Designing a minibinder against an alphaproteobacterial oxidoreductase

A tyrosine on one of the target's helices stood out at this site, with several binder loop residues gathered around it. Nearby lay a strand available for backbone pairing and a largely hydrophobic helical face. The target was an oxidoreductase from Alphaproteobacteria, and the binder had 83 residues. All structures and changes in binding described here came from computation, not measurement.

Target sequence: MVDHLRQADDAVLINVTSGLAFVPMPKAATYSATKAAIHSYTVSLRKLLADQVEVIELAPPGVQTELTPGQSHREGYMPLYDFITESMAQFAQDPTPEEVLVENVKPLRHAEKDGSFDQKLEMIASR

Starting binder: RRLNVMERLLPRIVELHQPGEDFDFDFDDEDELARVINQVTVPRRDFRRMARGEPVDVQVELRFANGRTVPVTLNADDDDDDQ

The two are predicted to dock like this:
């Protein structure tokens, strides 16, 4: 694993997680667990590759990717164009933040530190 | 012109990101997870140009949740030619 990263010496790694890495959705338990594992791996990878390879975590919220009009009002999901716009604004910073987080995902990303984890889990589980 | 190569990647990154009982799929299905992107590798030089919105030709590597990797070439003028 690390040997392949040496070949990306002039590379940026964008590891894609999810708000569900931080507060899981029980009905999507495997997906949530996979994204949590990627977050944990990203933390380790950044320490292992410090100063050699830039490692960025992108943690999207629910994003409306269908063109069906009713989906634009789904609770907790943000419009695709807004997601692209906010994400690009962060990627364009110099340096790009280690975690690219649109505002919509921050409540999940910070739920444990904020003490709201159980509340967020209850809300997600009731869906 | 408004959709540089990063802006074209972001929708793809999130298209299978929406779990729940919505219309799209079962996120715990192995076939669905094979389409989930876990990592994108971008050449550093191209990344800074992409992030600033510059038109660049780039080859990225996509790593999926099933461990497969796929190289993808994104040309700056492909979307402009379609318009």
């Amino acid at each position: 694993m690390v040997d392949h990263l040496r070949q990306a010496d002039d590379a940026v790694l964008i590891n894609v997680t999810s708000g569900l890495a931080f507060v899981p959705m029980p009905k999507a338990a495997t997906y949530s667990a996979t994204k949590a594992a990627i977050h944990s791996y990203t933390v380790s990878l950044r320490k292992l590759l410090a100063d050699q390879v830039e490692v960025i975590e992108l943690a999207p919220p629910g994003v409306q990717t269908e063109l069906t009009p009713g989906q634009s009002h789904r609770e907790g999901y943000m419009p695709l164009y807004d997601f692209i716009t906010e994400s690009m604004a962060q990627f364009a910073q110099d340096p790009t933040p280690e975690e690219v987080l649109v505002e919509n995902v921050k409540p999940l990303r910070h739920a444990e530190k904020d003490g709201s984890f159980d509340q967020k889990l209850e809300m997600i589980a009731s869906r | 012109r408004r959709l540089n190569v990063m802006e074209r990647l972001l929708p793809r990154i999130v298209e299978l990101h929406q779990p729940g009982e919505d219309f799209d799929f079962d996120f715990d299905d192995e076939d669905e997870l094979a389409r989930v992107i876990n990592q994108v590798t971008v050449p550093r030089r191209d990344f800074r140009r992409m992030a600033r919105g510059e038109p660049v030709d780039v080859q990225v590597e996509l790593r999926f949740a099933n461990g497969r990797t796929v190289p993808v070439t994104l040309n700056a003028d492909d979307d402009d030619d379609d318009q």

The binder's first helix lay against the target's Phe83, Ile84 and Met88, its first strand paired with the target's Val12 to Val16, and its third helix reached Phe91. Each step made a few swaps in the reference, the best design so far, and was compared with it.

The first step combined p.Val14Phe and p.Phe27Val. Binder Val14 had packed against target Pro60, Val63 and Phe83, and Phe27 against Ala28 and Tyr31. Predicted affinity was essentially unaltered, and the reference stayed. Phe14 kept the same partners while Val27 had none, suggesting room at the former position and little reliance on the latter.

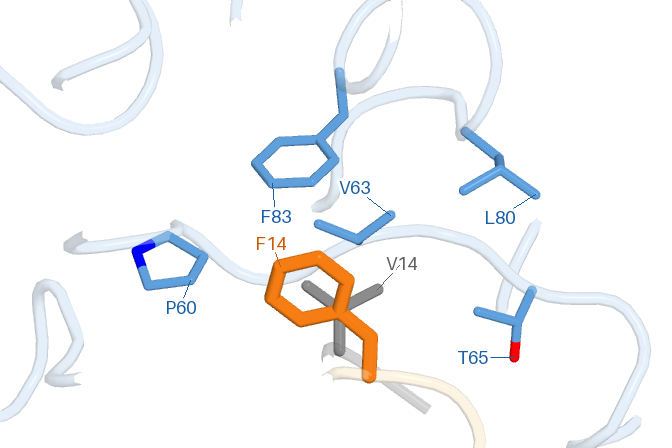
The p.Val14Phe swap near Pro60, Val63 and Phe83, with the old side chain gray, the new one orange and target residues blue. These views use one predicted model apiece and draw its polar contacts as dashes; the description keeps to bonds found in a majority of the models.

Next came p.Ile13Tyr, p.Gln18His and p.Asn38Trp. Ile13 had touched target Val16 and Leu58, Gln18 had hydrogen-bonded to the Val63 backbone, and Asn38 to Lys35 and the Val16 backbone. The variant was predicted to lose affinity. Tyr13 kept its partners and Trp38 reached target Asn15 and Tyr41, but the bonds to Val63 and Lys35 disappeared, as did binder Ile37's backbone bond to Lys35. The larger rings may have displaced that stretch.

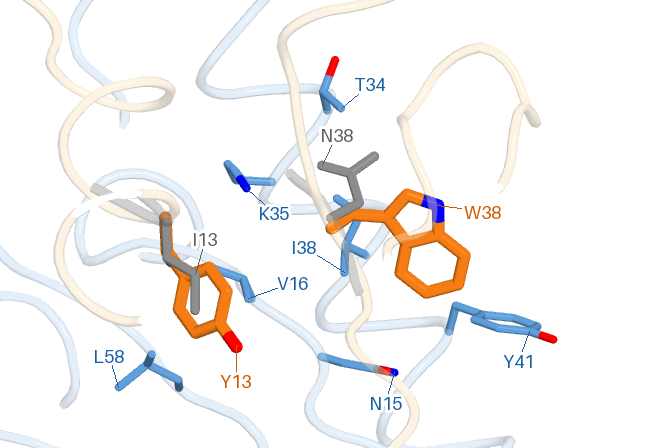
The p.Asn38Trp and p.Ile13Tyr swaps with target Asn15, Val16, Lys35, Tyr41 and Leu58.

The third step paired p.Glu15Arg with p.Asn38Ile. Glu15 had only grazed target Thr65, while Asn38 sat against the target's own Ile38. Compared with the reference, this binder showed a predicted gain in affinity, and both swaps were carried forward. Arg15 packed against Thr65, and binder Ile38 gave up the side-chain bond to Lys35 but kept the strand pairing. A compact branched side chain plausibly suited the strand and its nonpolar neighbor, though either swap could have been responsible.

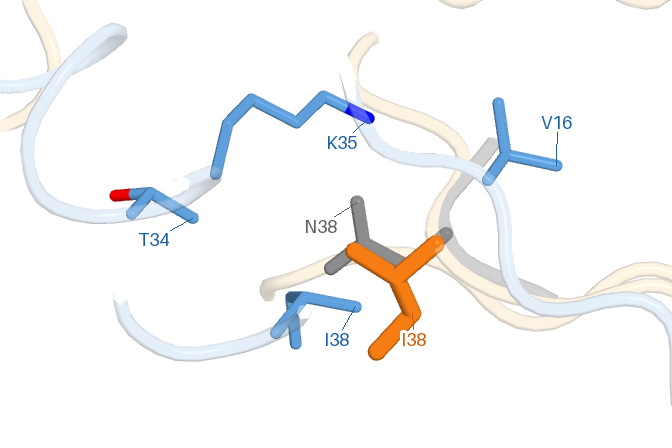
The p.Asn38Ile swap with target Val16, Thr34, Lys35 and Ile38.

With p.Pro19Glu and p.Val40Gln, the swaps fell on a proline resting against target Tyr31 and a valine paired through its backbone with Ile14. The variant was predicted to bind much worse. Glu19 found no lasting partner, although Gln40 kept the pairing and added a bond to the Ile14 backbone. Losing the proline's rigidity, or placing a polar group beside that isoleucine, may have been costly.

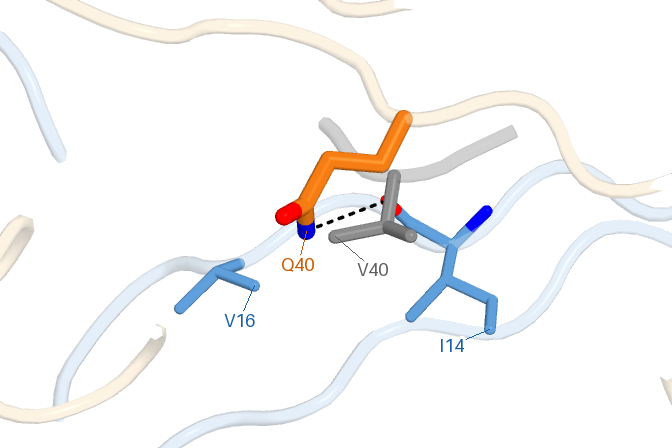
The p.Val40Gln swap with target Ile14 and Val16.

Step five brought p.Leu10Met, p.Phe25Met and p.Arg48Thr. Leu10 had nestled among target Phe83, Ile84, Ser87 and Met88, and Phe25 had touched Tyr31. Arg48 had hydrogen-bonded to Thr96 and the backbones of Phe91 and Gln93. Predicted affinity was severely compromised. Met10 traded Ser87 and Met88 for Leu58, Met25 left Tyr31, and Thr48 made no stable contact, probably being too short to reach the arginine's partners.

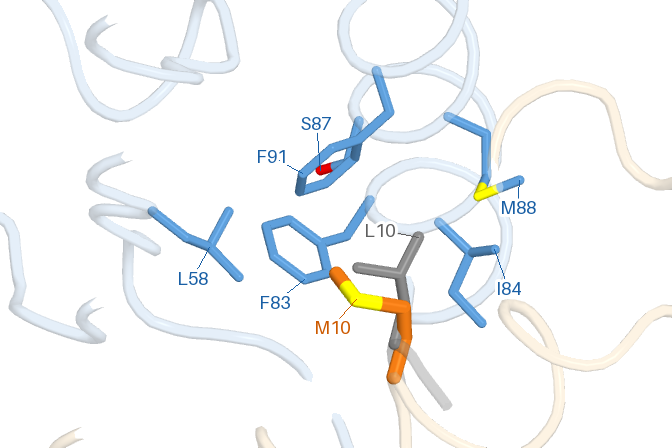
The p.Leu10Met swap with target Leu58, Phe83, Ile84, Ser87 and Met88.

Then p.Asn4Phe and p.Arg48Tyr replaced an asparagine that brushed target Met88 and that same hydrogen-bonding arginine. The variant lost a great deal of predicted affinity. Phe4 had no regular partner, and Tyr48 bonded only to target Glu54. Since position 4 had been peripheral, the likelier cause was that one hydroxyl could not stand in for a charged group able to donate several hydrogen bonds.

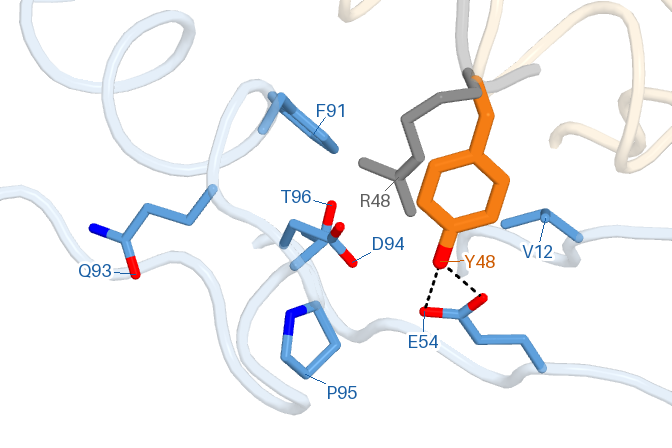
The p.Arg48Tyr swap with target Glu54, Phe91, Gln93 and Thr96.

The seventh step joined p.Leu10Val, p.Arg48His and p.Ala51Gly, altering the leucine on the hydrophobic face, the arginine by target Thr96 and an alanine packed against Phe91. Against the reference, the model showed a large loss of affinity. Val10 held only Phe83 and Ile84, His48 held nothing steadily, and Gly51 scarcely met the target. Each smaller side chain could have contributed.

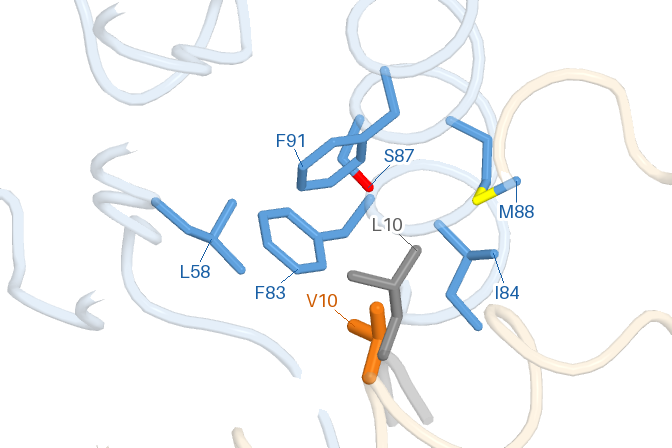
The p.Leu10Val swap with target Phe83, Ile84, Ser87 and Met88.

The swaps p.Leu10Ser, p.Val42Leu and p.Ala51Gly revisited that leucine and alanine, along with a valine paired with target Val12. This variant was expected to bind far worse. Leu42 preserved the pairing, but Ser10 touched only Ile84, and binder Glu7 and Pro11 lost contacts too. With Arg48 still present, the result suggested that nonpolar packing mattered in its own right.

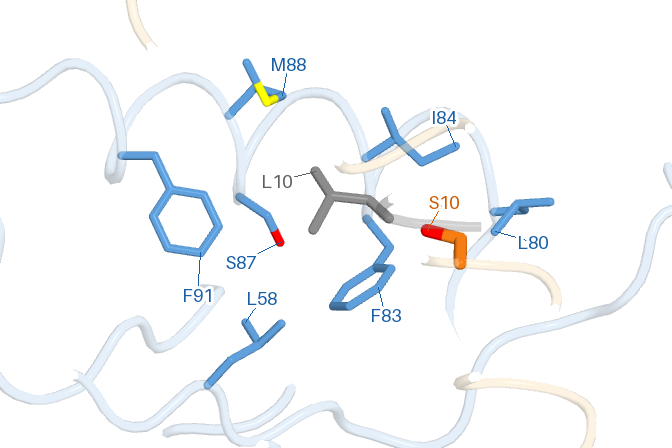
The p.Leu10Ser swap with target Phe83, Ile84, Met88 and Phe91.

Step nine made p.Gly20Ala, p.Phe25Arg and p.Phe47Met. Gly20 had skimmed target Arg74, Phe25 had touched Tyr31, and Phe47 had packed against Val12, Ile56 and Phe91. Computed affinity was compromised. Ala20 and Arg25 had no steady partners, Met47 exchanged Ile56 for Ile14, and binder Arg48 lost its bonds to Phe91 and Thr96. A rigid ring at 47 may have helped position that arginine.

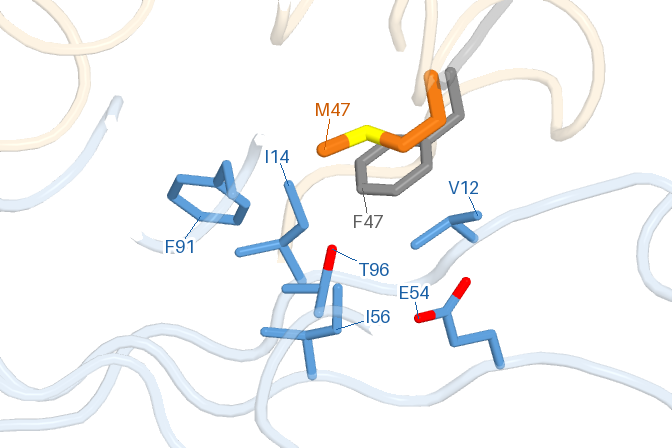
The p.Phe47Met swap with target Val12, Ile14, Ile56 and Phe91.

Next were p.Gln18Glu and p.Phe27Glu, where Gln18 had bonded to the target's Val63 backbone and Phe27 had lain against Thr30 and Tyr31. The variant kept its predicted affinity but was not adopted. Glu18 merely brushed Thr65 and Glu27 made no lasting contact, so both original interactions appeared dispensable.

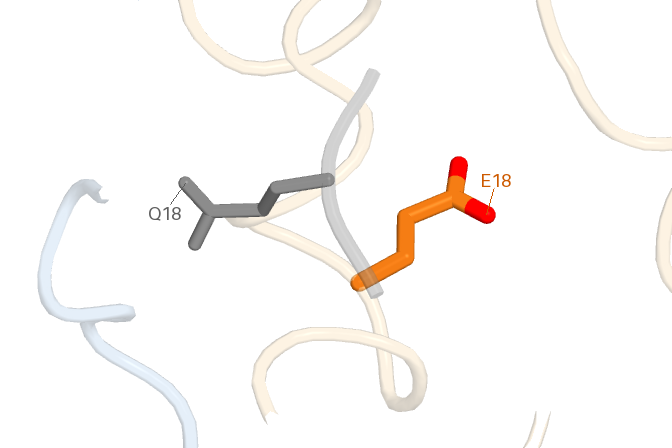
The p.Gln18Glu swap, with the old binder laid onto the new pose and no target residue close enough to draw.

Step eleven combined p.Leu10Met, p.Phe23His and p.Arg44Asn. Leu10 had occupied the hydrophobic face, Phe23 had grazed target Lys27, and Arg44 had bonded to the Asp9 and Asp10 backbones. Relative to the reference, predicted affinity fell. Met10 again left Ser87 and Met88, this time reaching Leu58 and Phe91, and His23 had no partner. Asn44 kept the Asp10 pairing but lost Asp9. Either the shifted packing or the missing positive charge near the aspartates might have been responsible.

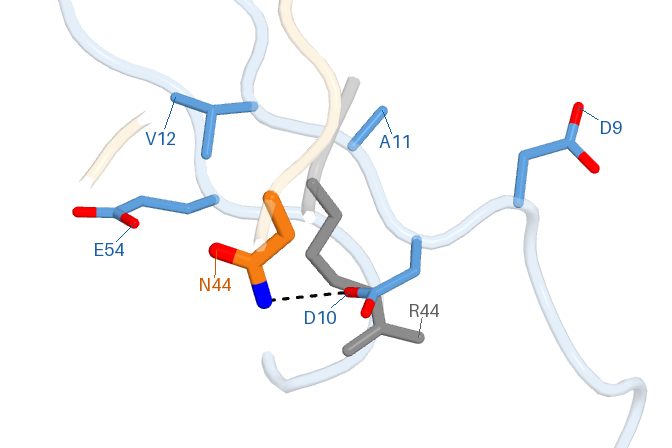
The p.Arg44Asn swap with target Asp9, Asp10, Ala11 and Val12.

Then came p.Glu7Trp, p.Arg44Trp and p.Phe47Ser. Glu7 had packed against target Ile84 and Met88, Arg44 against Asp10 and Ala11, and Phe47 against Val12, Ile56 and Phe91. The variant was predicted to bind far worse. No reliable complex emerged, so its contacts were unknown, although a serine would hardly have filled the phenylalanine's nonpolar space.

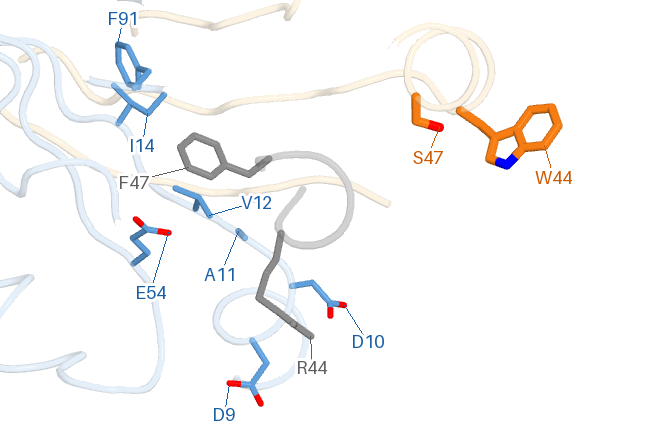
The p.Phe47Ser and p.Arg44Trp swaps laid onto the earlier pose, with target Asp10, Val12, Ile14 and Phe91.

In p.Glu21Phe, p.Val40Thr and p.Pro43Ile, the old residues were a glutamate near the like-charged target Glu66, the valine paired with Ile14, and a proline just reaching Asp10. Predicted affinity was badly compromised. Again the placement was too uncertain to read. A polar residue at 40 had now accompanied two large losses, but neither step isolated it.

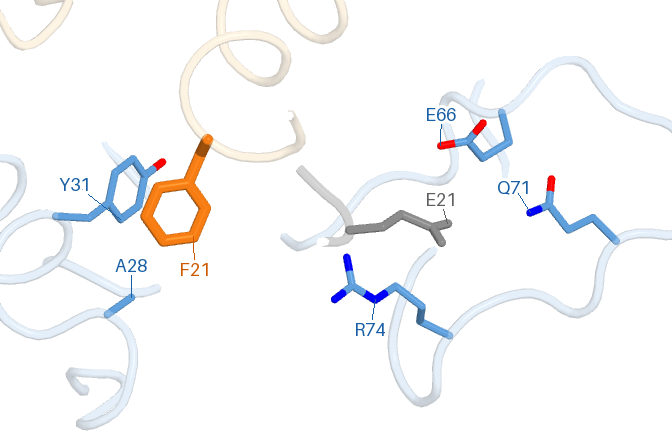
The p.Glu21Phe swap laid onto the earlier pose, with target Tyr31, Glu66 and Arg74.

Step fourteen paired p.Gly20Tyr, at the glycine skimming target Arg74, with p.Glu21Arg, at the glutamate near Glu66. The variant retained its modelled affinity, and the reference stood. Tyr20 packed against Arg74 and Arg21 barely reached it. Relieving the apparent repulsion brought no evident benefit here.

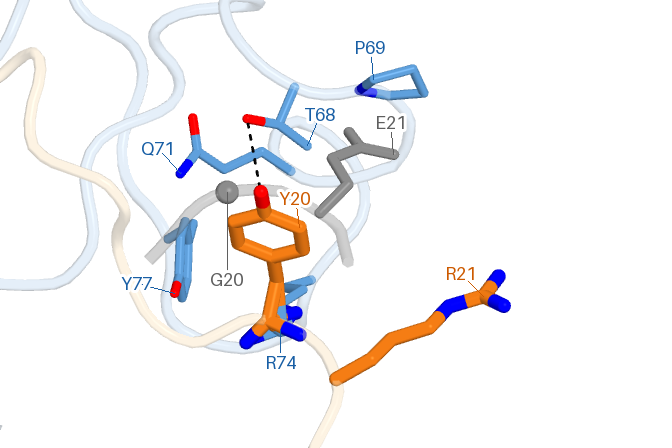
The p.Glu21Arg and p.Gly20Tyr swaps, with the old binder laid onto the new pose, near target Gln71, Arg74 and Tyr77.

Next came p.Pro11Lys, p.His17Asp and p.Glu21Leu. Pro11 had touched target Leu80 and Ile84, and Glu21 had sat near Glu66. His17 had bonded to Tyr31 and packed against Val16, Ser18 and Pro60. Compared with the reference, this binder showed a gain in predicted affinity and replaced it, carrying all three swaps forward. Lys11 kept Leu80, Leu21 brushed Met25 and Lys27, and Asp17 retained a bond to Tyr31 while forming a salt bridge with Lys35. That charge pairing was the most plausible explanation, though it was never tested alone.

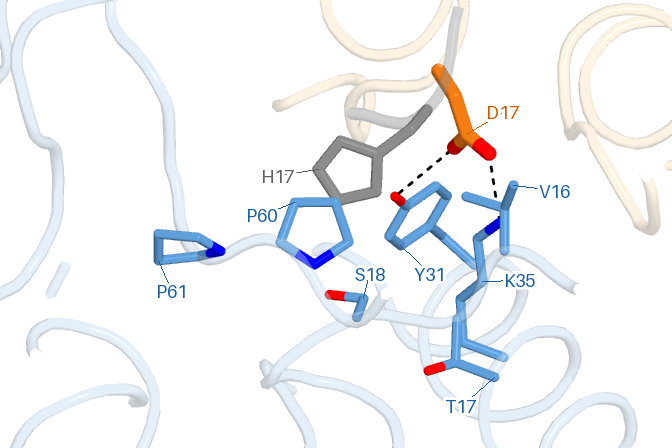
The p.His17Asp swap with target Val16, Tyr31, Lys35 and Pro60.

Step sixteen made p.Gln18Met, p.Asp22Glu and p.Glu32Leu. Gln18 by then only grazed the target around Val63, Asp22 had no steady partner, and Glu32 rested against Tyr31. The variant was predicted to bind about as well and was set aside. Met18 packed against Gly62 and Val63, Leu32 added Thr30, and Glu22 stayed free. The extra packing was perhaps too superficial to matter.

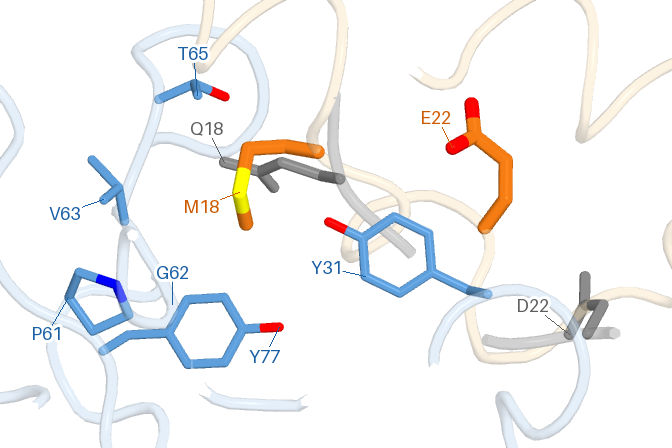
The p.Gln18Met and p.Asp22Glu swaps with target Tyr31, Gly62, Val63 and Thr65.

The p.Gln18Met swap of that lightly engaged glutamine returned with p.Val36Thr, at a valine touching target Tyr31 and Lys35. Predicted affinity was unaltered, leaving the reference in place. Met18 made only glancing contacts, and Thr36 kept both partners, probably because threonine closely matches valine's shape.

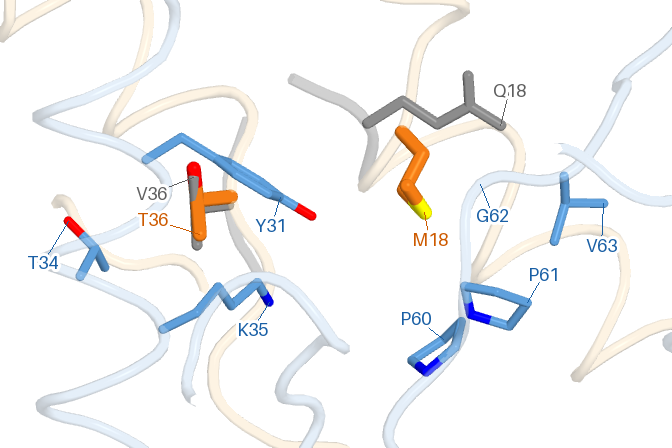
The p.Gln18Met and p.Val36Thr swaps with target Tyr31, Lys35, Pro61 and Gly62.

Then p.Arg1Tyr and p.Ile37Leu replaced an arginine brushing target Tyr81 and an isoleucine that packed against Val16 and bonded through its backbone to Lys35. The variant kept its computed affinity and was not retained. Tyr1 had no partner, while Leu37 reproduced both interactions, as might be expected of a similarly sized aliphatic residue.

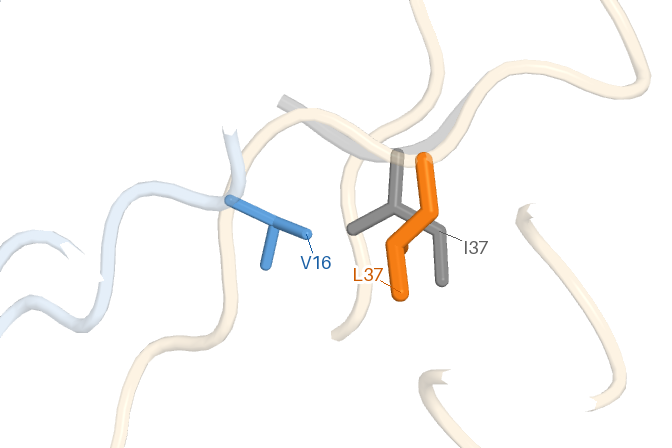
The p.Ile37Leu swap beside target Val16.

Step nineteen combined p.Phe23Lys and p.Ile38Thr. Phe23 had lain against target Lys27, and binder Ile38 against target Ile38 while pairing with Val16. Against the reference, no change in affinity was predicted. Lys23 lost its contact, but Thr38 kept both, suggesting that compact branching suited this position even with a hydroxyl attached.

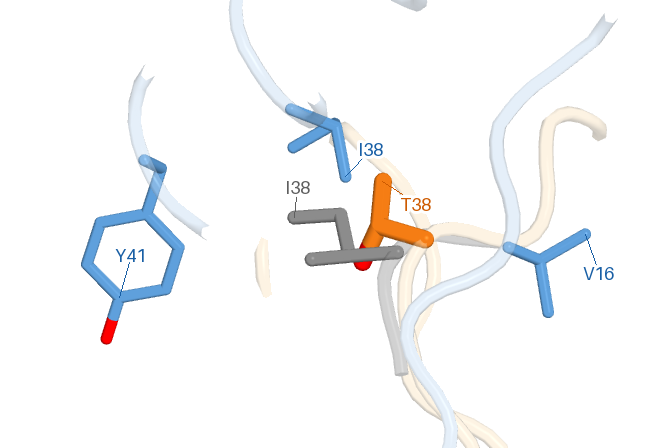
The p.Ile38Thr swap with target Val16, Ile38 and Tyr41.

The best design was therefore the one from step fifteen, carrying p.Pro11Lys, p.Glu15Arg, p.His17Asp, p.Glu21Leu and p.Asn38Ile. It was predicted to bind far better than the starting binder, with a confidently modelled interface.

Final binder: RRLNVMERLLKRIVRLDQPGLDFDFDFDDEDELARVIIQVTVPRRDFRRMARGEPVDVQVELRFANGRTVPVTLNADDDDDDQ

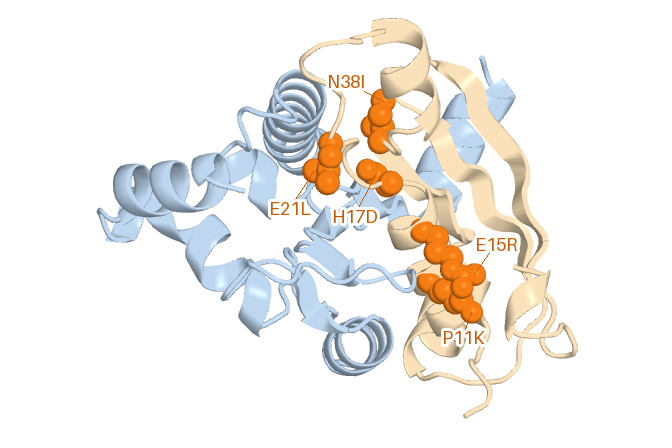
The whole final complex, with the target pale blue, the binder pale orange and the side chains that differ from the start as orange spheres.

Because swaps always came in groups, preferences at single positions remained inferences. The predictions favored a binder strand paired with the target's Val12 to Val16, with a compact branched residue at binder position 38 and valine at 40. They favored Leu10, Phe47 and Ala51 against the nonpolar surface around target Met88 and Phe91, and long, positive side chains at 44 and 48 to reach target Asp9 and the region of Glu54, Gln93 and Thr96. Near target Tyr31 they favored keeping Pro19 and Phe25 and placing an aspartate at 17 to meet Lys35, with Arg15 against Thr65. Binder positions 18, 20, 23 and 27 tolerated quite different side chains. The changes to avoid, on these predictions, were shrinking Leu10 or Phe47, replacing Arg48, making position 40 polar and crowding position 38 with a large ring.